# Fitting a minibinder to a Sphingomonas response regulator

A proline, set between a lysine and a cysteine in a surface loop, marked the center of the site on this target, a response regulator receiver domain-containing protein from Sphingomonas. The starting design was a 92-residue minibinder.

Target sequence: MHILCVDDDPLVRNVTCDMLRDLGHKVSETSNGNQGLSRLRQTGDAIDVLITDIRMPGLDGLRFAQIARGDRPNLPIIFFSAYAPVESPDEFYSIRLQKPCSLGALDAAITKMASRLTPG

Starting binder sequence: MVVEERLREEVARRVLKRMLREGVFDEVMARHPLIYIIVSDIPFPDGTPTLRIEIRRKPDATDYRAAERGQREAAARLRAEVERKAREIEAE

Predicted complex (target, then binder):
């Protein structure tokens, strides 16, 4: 799959993306929500799953995800955050993943979201 | 509470990746349910990255003494892991 990873922390983003590539995925990475939106809107080489941090300067991850959902109603989104509030958005097309997380937890989250993609 | 280590970028990345692959953070959070962990990179002014691990009490924790004990124990565990892995990587 092709995963877009949006996180403003360079170390965390680099290691997360490295682990996703180890799992066999193609990964595009951006450091903020505005760059993330630009990437999602590009034609060709479409993004299958979005992973985004919630707390980011400028356009935060919840606002970013709302806009992305407006553009792509069925895009699977993983919210990758250090602190989980009581509720999370749209549980069918979105899940929350605690960070820091193990490689196994990351793989399980991706697998769950992949089941939400339109079958070929 | 903060565990912080100034490491070369490659060393910091490898330490973090090893800790993630070994499930160190998962184990610590399971043992200490009243805390949560923030990992970040706060570079020094010269651009050298810092592996920063902050252990905070959950906002809804009502047992402050247990949460504070959890912070101290988690920090000690995570500091030991960071220091050990950094030494192992630097020795390679």
């Amino acid at each position: 799959m092709h995963i877009l990873c949006v996180d403003d922390d360079p170390l965390v983003r680099n290691v997360t993306c490295d682990m996703l590539r180890d799992l066999g995925h193609k990964v595009s990475e951006t450091s903020n929500g505005n760059q993330g939106l630009s990437r999602l809107r590009q034609t060709g080489d479409a993004i299958d799953v979005l992973i985004t941090d919630i707390r980011m300067p400028g356009l935060d991850g919840l606002r970013f995800a709302q806009i992305a959902r407006g553009d792509r109603p069925n895009l699977p989104i993983i919210f990758f955050s250090a602190y989980a509030p009581v509720e999370s958005p749209d549980e069918f097309y979105s899940i929350r993943l605690q960070k820091p997380c193990s490689l196994g937890a990351l793989d399980a989250a991706i697998t769950k979201m992949a089941s939400r993609l339109t079958p070929g | 509470m903060v565990v912080e280590e100034r490491l070369r970028e490659e060393v910091a990345r490898r330490v973090l990746k090893r800790m993630l692959r070994e499930g160190v953070f998962d184990e610590v959070m399971a043992r200490h349910p009243l805390i949560y962990i923030i990992v970040s990179d706060i570079p020094f002014p010269d651009g050298t990255p810092t592996l920063r691990i902050e252990i905070r009490r959950k906002p809804d924790a009502t047992d402050y003494r247990a949460a504070e004990r959890g912070q101290r124990e988690a920090a000690a565990r995570l500091r030991a892991e960071v220091e050990r892995k950094a030494r192992e990587i630097e020795a390679e």

That proline, target P100, was surrounded by binder L20, F25, I37 and V39. The binder's first helix lay along a target helix bearing the nonpolar L11, V15 and M19 and the acidic D18 and D22. Its second strand ran from target Y83 to target D9.

All structures and outcomes here were computed rather than measured, with each effect judged by how a mutant's predicted interface compared with that of its parent. The parent was always the best design so far, called the template, and mutations always refer to the binder.

## The periphery

The first mutant, E92Q, scored level with the template, which remained the starting design. The mutation removed a side-chain charge from the binder's C-terminal residue, and neither glutamate nor glutamine made lasting contact with the target.

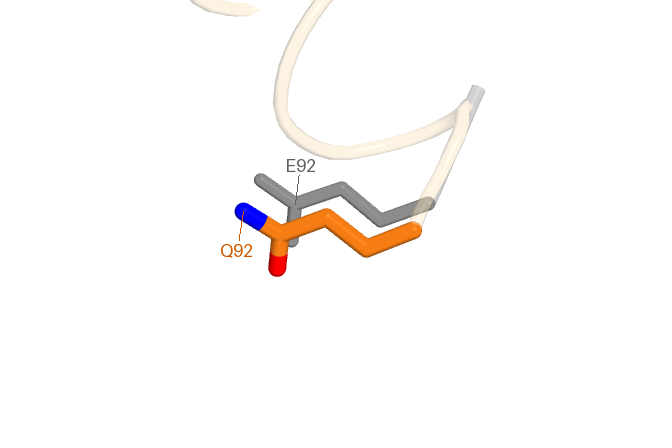
E92Q, with the old side chain in gray and the new one in orange; target residues, blue in these close-ups, are too distant to appear here. Only one of the repeated predictions is pictured each time, with dashes for its possible hydrogen bonds; some don't hold up in repeat predictions, and the text doesn't count them.

K58L left computed binding essentially unchanged and was not kept. Lysine in this binder loop had rested against target Y83, and leucine did likewise. The hydrocarbon portion of lysine probably supplied the contact, with little help from its charge.

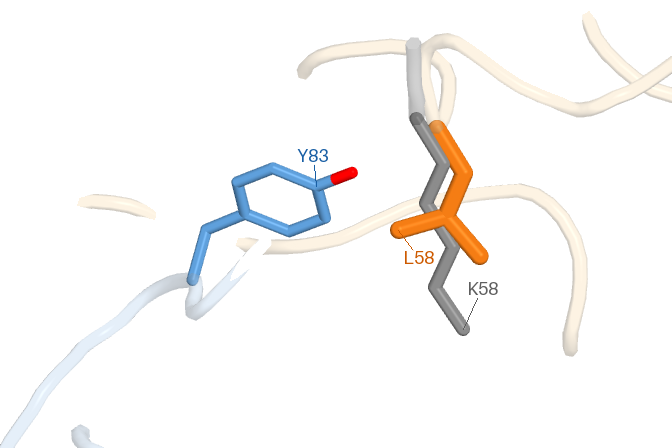
K58L beside target Y83.

D26E also tied with the template and was set aside. In the binder's second helix, aspartate had formed a hydrogen bond to target S102. The longer glutamate preserved that bond and leaned against the serine, while binder M29 gained contact with target P100, all without a net benefit.

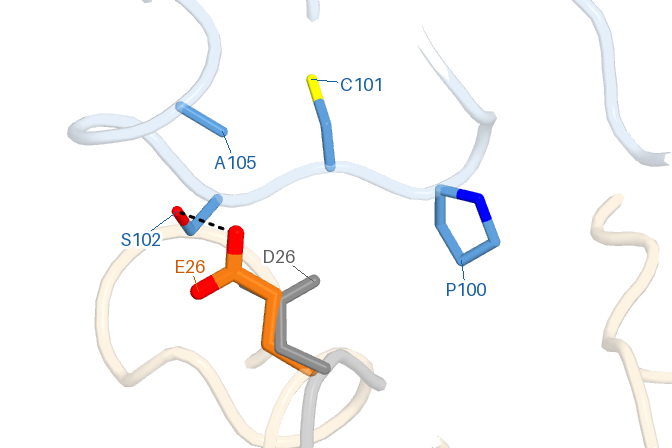
D26E with target P100, C101, S102 and A105.

## The first helix

With L16M, computed binding went down sharply, and the mutant was discarded. Leucine in the first helix had nestled against target L11 and V15. The methionine mutant could not be placed on the target with confidence, so its contacts were unknown. Methionine is also hydrophobic, but it is unbranched and more flexible, which suggested that this patch was sensitive to shape.

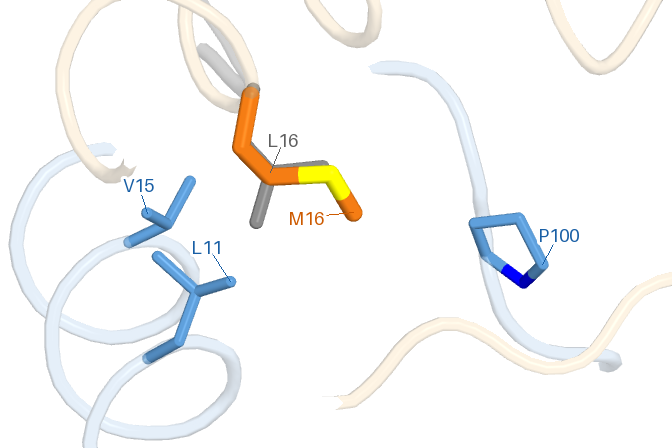
L16M with target L11, V15 and P100.

R21L performed about as well as the template in silico and did not replace it. Arginine had paired its charge with target D22 and touched target L103; leucine kept only the nonpolar contact. Elsewhere, binder I38 met target A82, and binder M29 left target Q98. The salt bridge appeared dispensable, perhaps because binder K17 also paired with target D22.

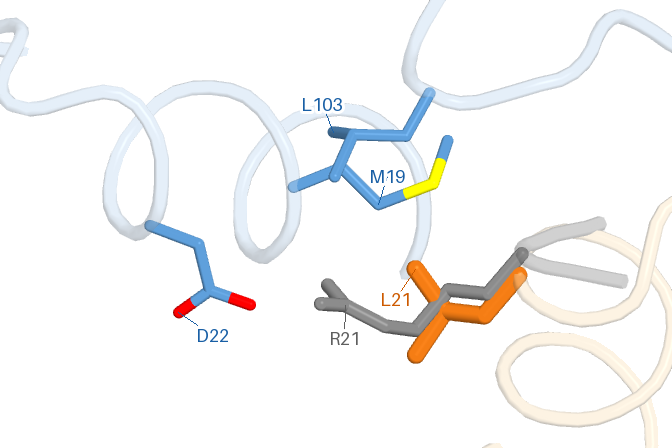
R21L with target M19, D22 and L103.

## The strands and the adjoining loop

I38V made no appreciable difference, and isoleucine was retained. This second-strand residue only grazed target A82 whichever side chain it carried, so the missing methyl group had little contact to lose.

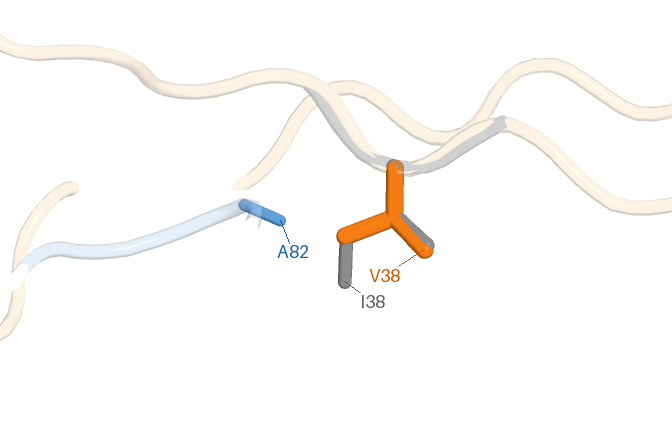
I38V near target A82.

Y36L scored below the template and was rejected. Tyrosine, on the same strand, had lain against target A82 and Y83, whereas leucine merely brushed target A82 and Q98. Binder K58 also lost target Y83 and binder M29 lost target Q98, although binder I38 gained contact with target A82. The broad aromatic ring probably both covered this edge of the site and supported its neighbors.

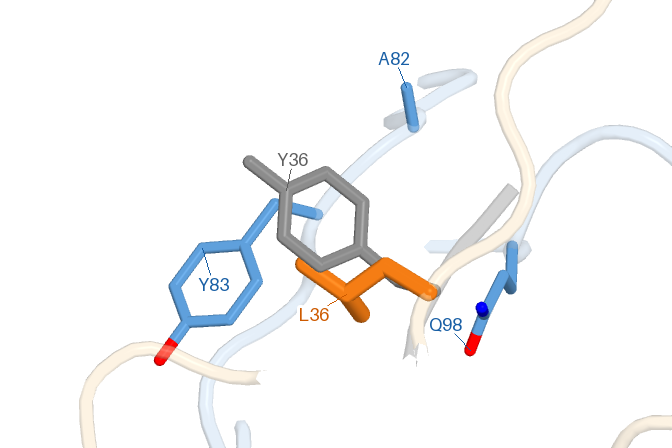
Y36L with target A82, Y83 and Q98.

D41S outperformed the template in silico and took its place. Aspartate, farther along the second strand, had touched target L11 and made a backbone hydrogen bond to target D9. Serine kept both interactions and added a side-chain hydrogen bond to the same target aspartate. A likely explanation was that a negative charge next to another negative charge had given way to a small, neutral hydrogen-bond donor.

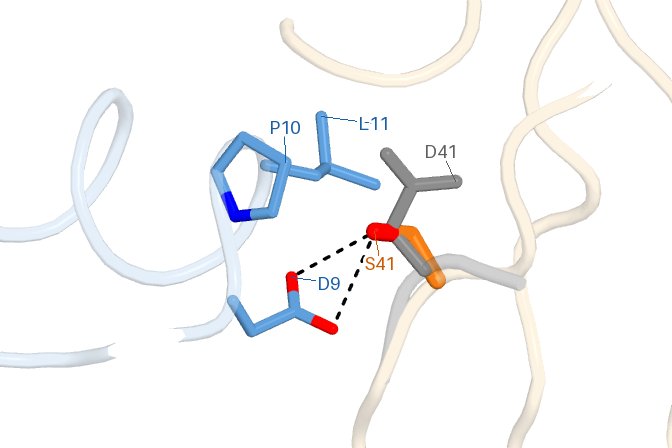
D41S with target D9, P10 and L11.

K58Y, made on the new D41S template, scored on a par with it and was not adopted. Tyrosine lay against target Y83 as lysine had, and binder D26 picked up a hydrogen bond to the backbone of target S102. With lysine, leucine and tyrosine all comparable, this loop position showed no preference for an aromatic partner.

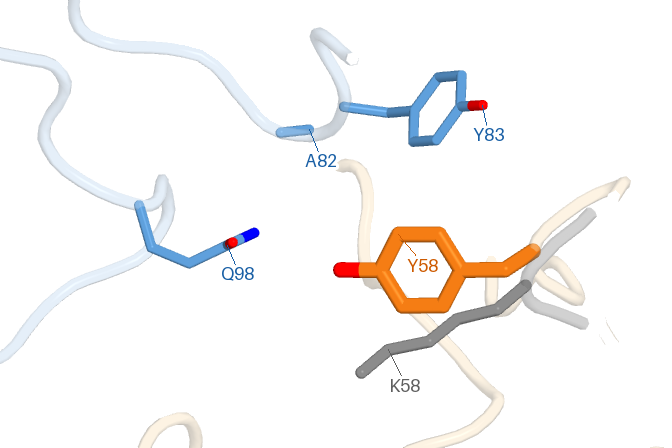
K58Y with target A82, Y83 and Q98.

P49V raised computed binding, making D41S/P49V the template. Neither proline nor valine at this third-strand position kept in touch with the target, so direct contacts did not explain the result. Elsewhere, binder L16 now reached target V12, and binder D26 bonded to the backbone of target S102, though that bond had also appeared in K58Y without benefit. Valine suits a β-strand and restores the backbone NH that proline lacks, so it may have helped indirectly by settling the binder's sheet.

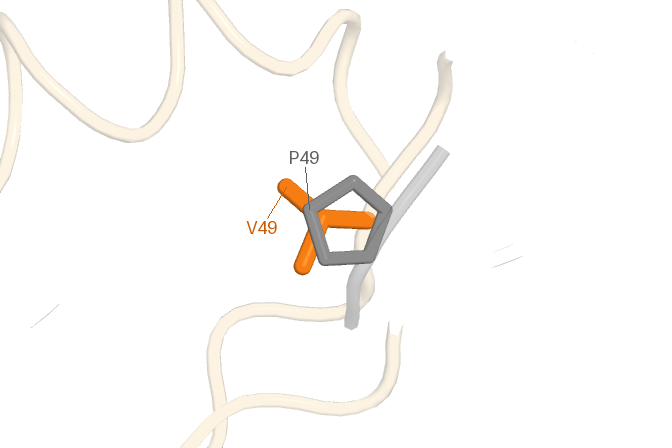
P49V, with no target residue near enough to be drawn.

## The helices facing target L11 and P100

D26E, tested again on D41S/P49V, was once more neutral and was left out. Aspartate now bonded to both the side chain and the backbone of target S102, while glutamate kept only the side-chain bond. Either acid served, suggesting that the backbone bond contributed little.

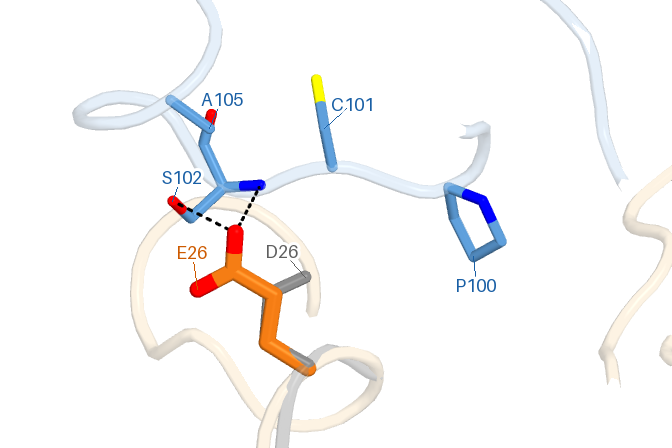
D26E on the D41S/P49V template, with target P100, C101, S102 and A105.

L20S scored close to the template, which stayed as it was. Leucine in the first helix had spanned target M19 and P100; the small, polar serine touched only the methionine. Binder M29 also lost target P100, while binder R13 gained target N14. The contacts did not make clear why so much lost nonpolar surface was tolerated.

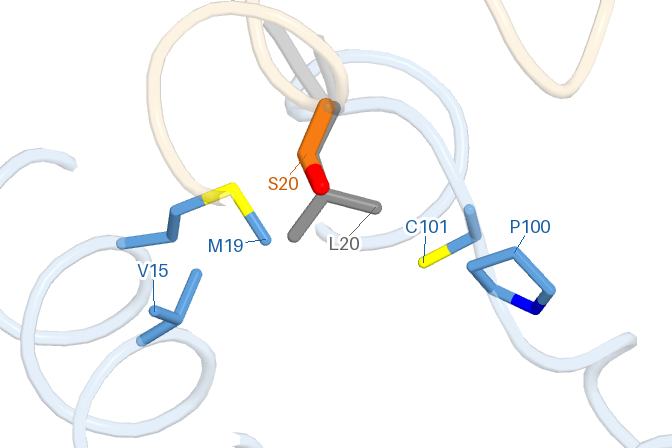
L20S with target V15, M19, P100 and C101.

For E9P, computed binding held steady, and the mutation was not carried forward. Glutamate, early in the first helix, had only skimmed target L11, and proline made no persistent contact. Proline usually disrupts helices, but any disturbance at this margin did not show in the outcome.

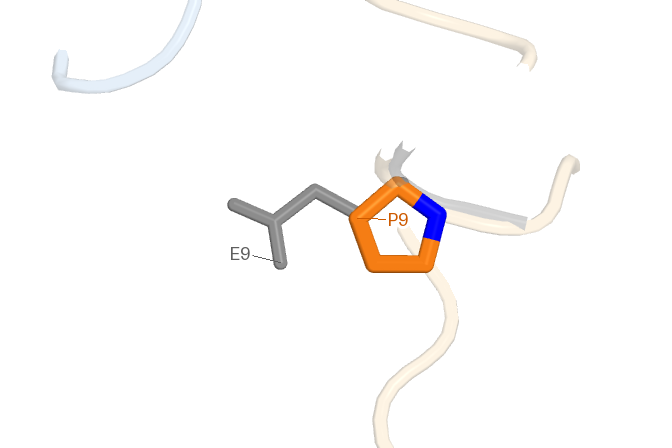
E9P, with no target residue within drawing distance.

F25W scored far below the template and was dropped. Phenylalanine in the second helix had sat against target P100, and tryptophan extended the contact to target C101. Binder L20 gained a backbone hydrogen bond with target L103, binder R21 met target M19, and binder D26 pressed against target S102. However, binder L16 lost target V12, binder K17 lost target V15, and binder M29 lost target P100. The larger ring seemed to shift the binder toward the loop at the expense of its fit along the target helix.

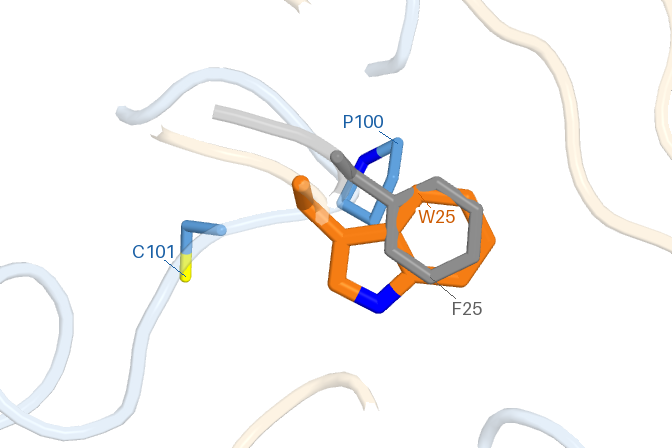
F25W against target P100 and C101.

L16V underperformed in silico, so leucine stayed. Leucine had reached target L11, V12 and V15, but the shorter valine missed target V12, and the salt bridge between binder R13 and target D18 disappeared. Valine is also less favorable in a helix. Together with L16M, this suggested that the position needed leucine's combination of length and branching, and that hydrophobicity alone was insufficient.

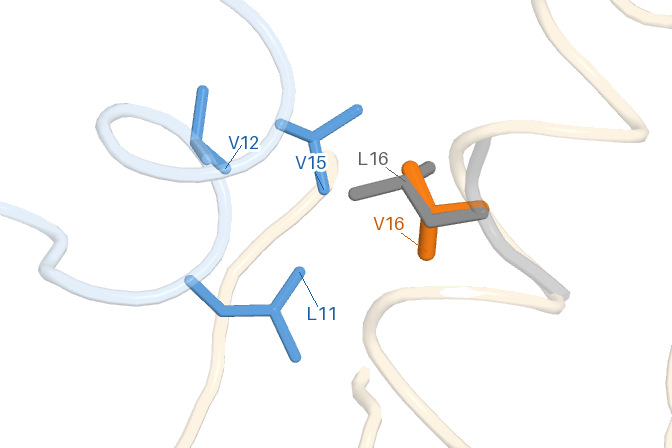
L16V with target L11, V12 and V15.

## The outer positions and the central strand

E9K neither raised nor lowered computed binding appreciably and was not retained. Lysine, like glutamate, made only glancing contact with target L11. Reversing the charge probably mattered little because the side chain had no charged partner on the target.

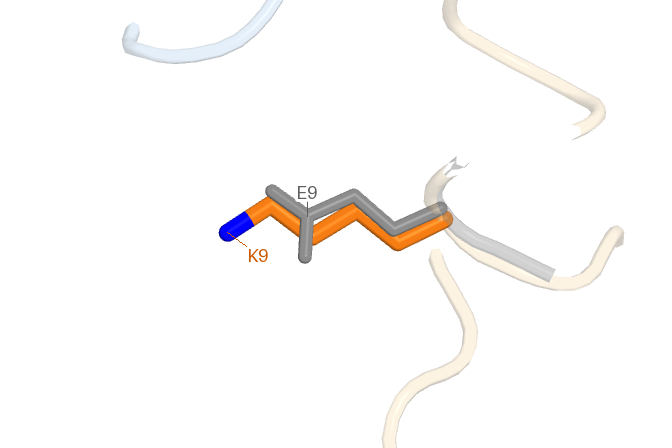
E9K, with no target residue close enough to show.

Q71K matched the template and was passed over. Glutamine in the binder's third helix had no regular contact with the target, and the positively charged lysine found none either.

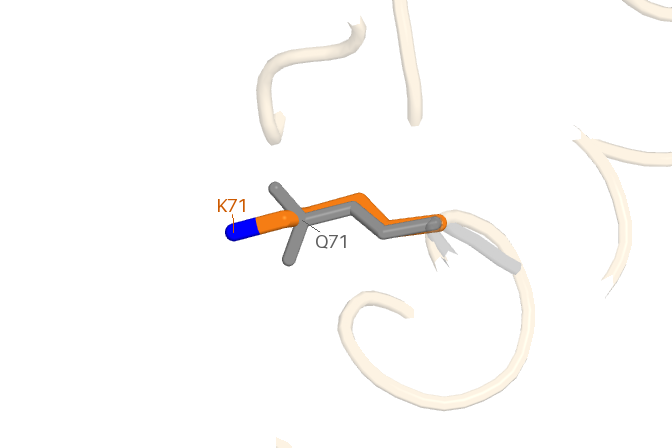
Q71K, with no target residue in drawing range.

V39N gave a comparable result to the template, and valine was kept. Valine on the second strand had rested on target P100, whereas the polar asparagine only brushed target V12 and P100. Binder M29 also lost target Q98. As with L20S, a contact with the central proline could be loosened at no evident cost.

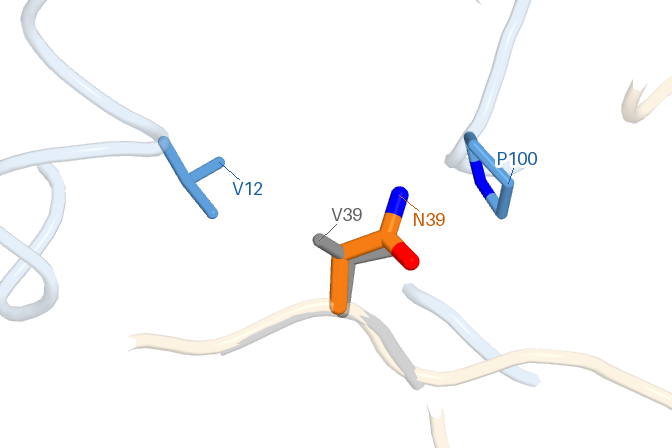
V39N with target V12 and P100.

A12G left computed binding about where it was and was not adopted. Alanine in the first helix had set its methyl group against target L11, which glycine scarcely reached. That small contact apparently added little.

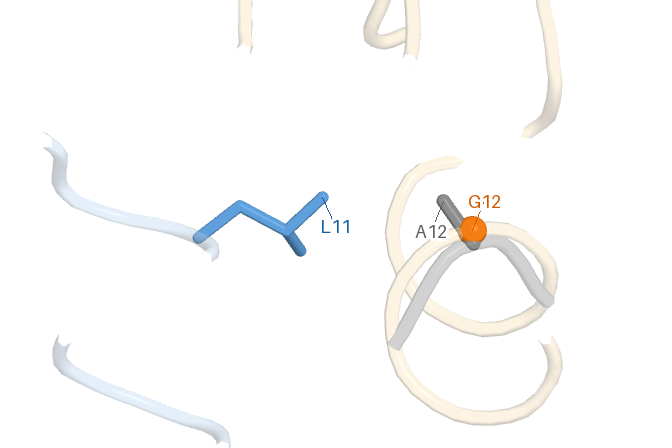
A12G beside target L11.

## The whole interface

The best design was D41S/P49V. It scored far above the starting design, and its interface was predicted with confidence.

Final binder sequence: MVVEERLREEVARRVLKRMLREGVFDEVMARHPLIYIIVSSIPFPDGTVTLRIEIRRKPDATDYRAAERGQREAAARLRAEVERKAREIEAE

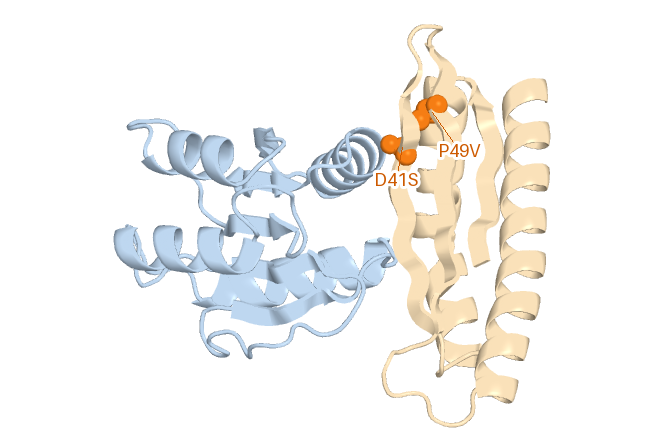
The final complex, with the target in pale blue, the binder in pale orange and the side chains that differ from the start as orange spheres.

The predictions favored closely fitting nonpolar side chains at a few binder positions. Position 16 called for leucine against target L11, V12 and V15, with valine and especially methionine to be avoided. Position 25 suited phenylalanine against target P100, where the bulkier tryptophan fared far worse despite touching more of the loop. At position 36, tyrosine was preferred to leucine for covering target A82 and Y83.

Beside target D9, the predictions favored a small hydrogen-bond donor, serine, over an acid at binder position 41. Within the binder's sheet, they favored valine over proline at position 49, even without direct contact.

Other contacts were more forgiving. Either acid at binder position 26 could bond to target S102, and positions 12, 20, 21, 39 and 58 each accepted substitutions singly. Binder R13 and K17 formed salt bridges with the target's acidic D18 and D22 patch, but their importance was not tested directly. Overall, the predictions favored preserving the shapes of binder L16, F25 and Y36, keeping negative charge away from target D9, and avoiding extra bulk at position 25.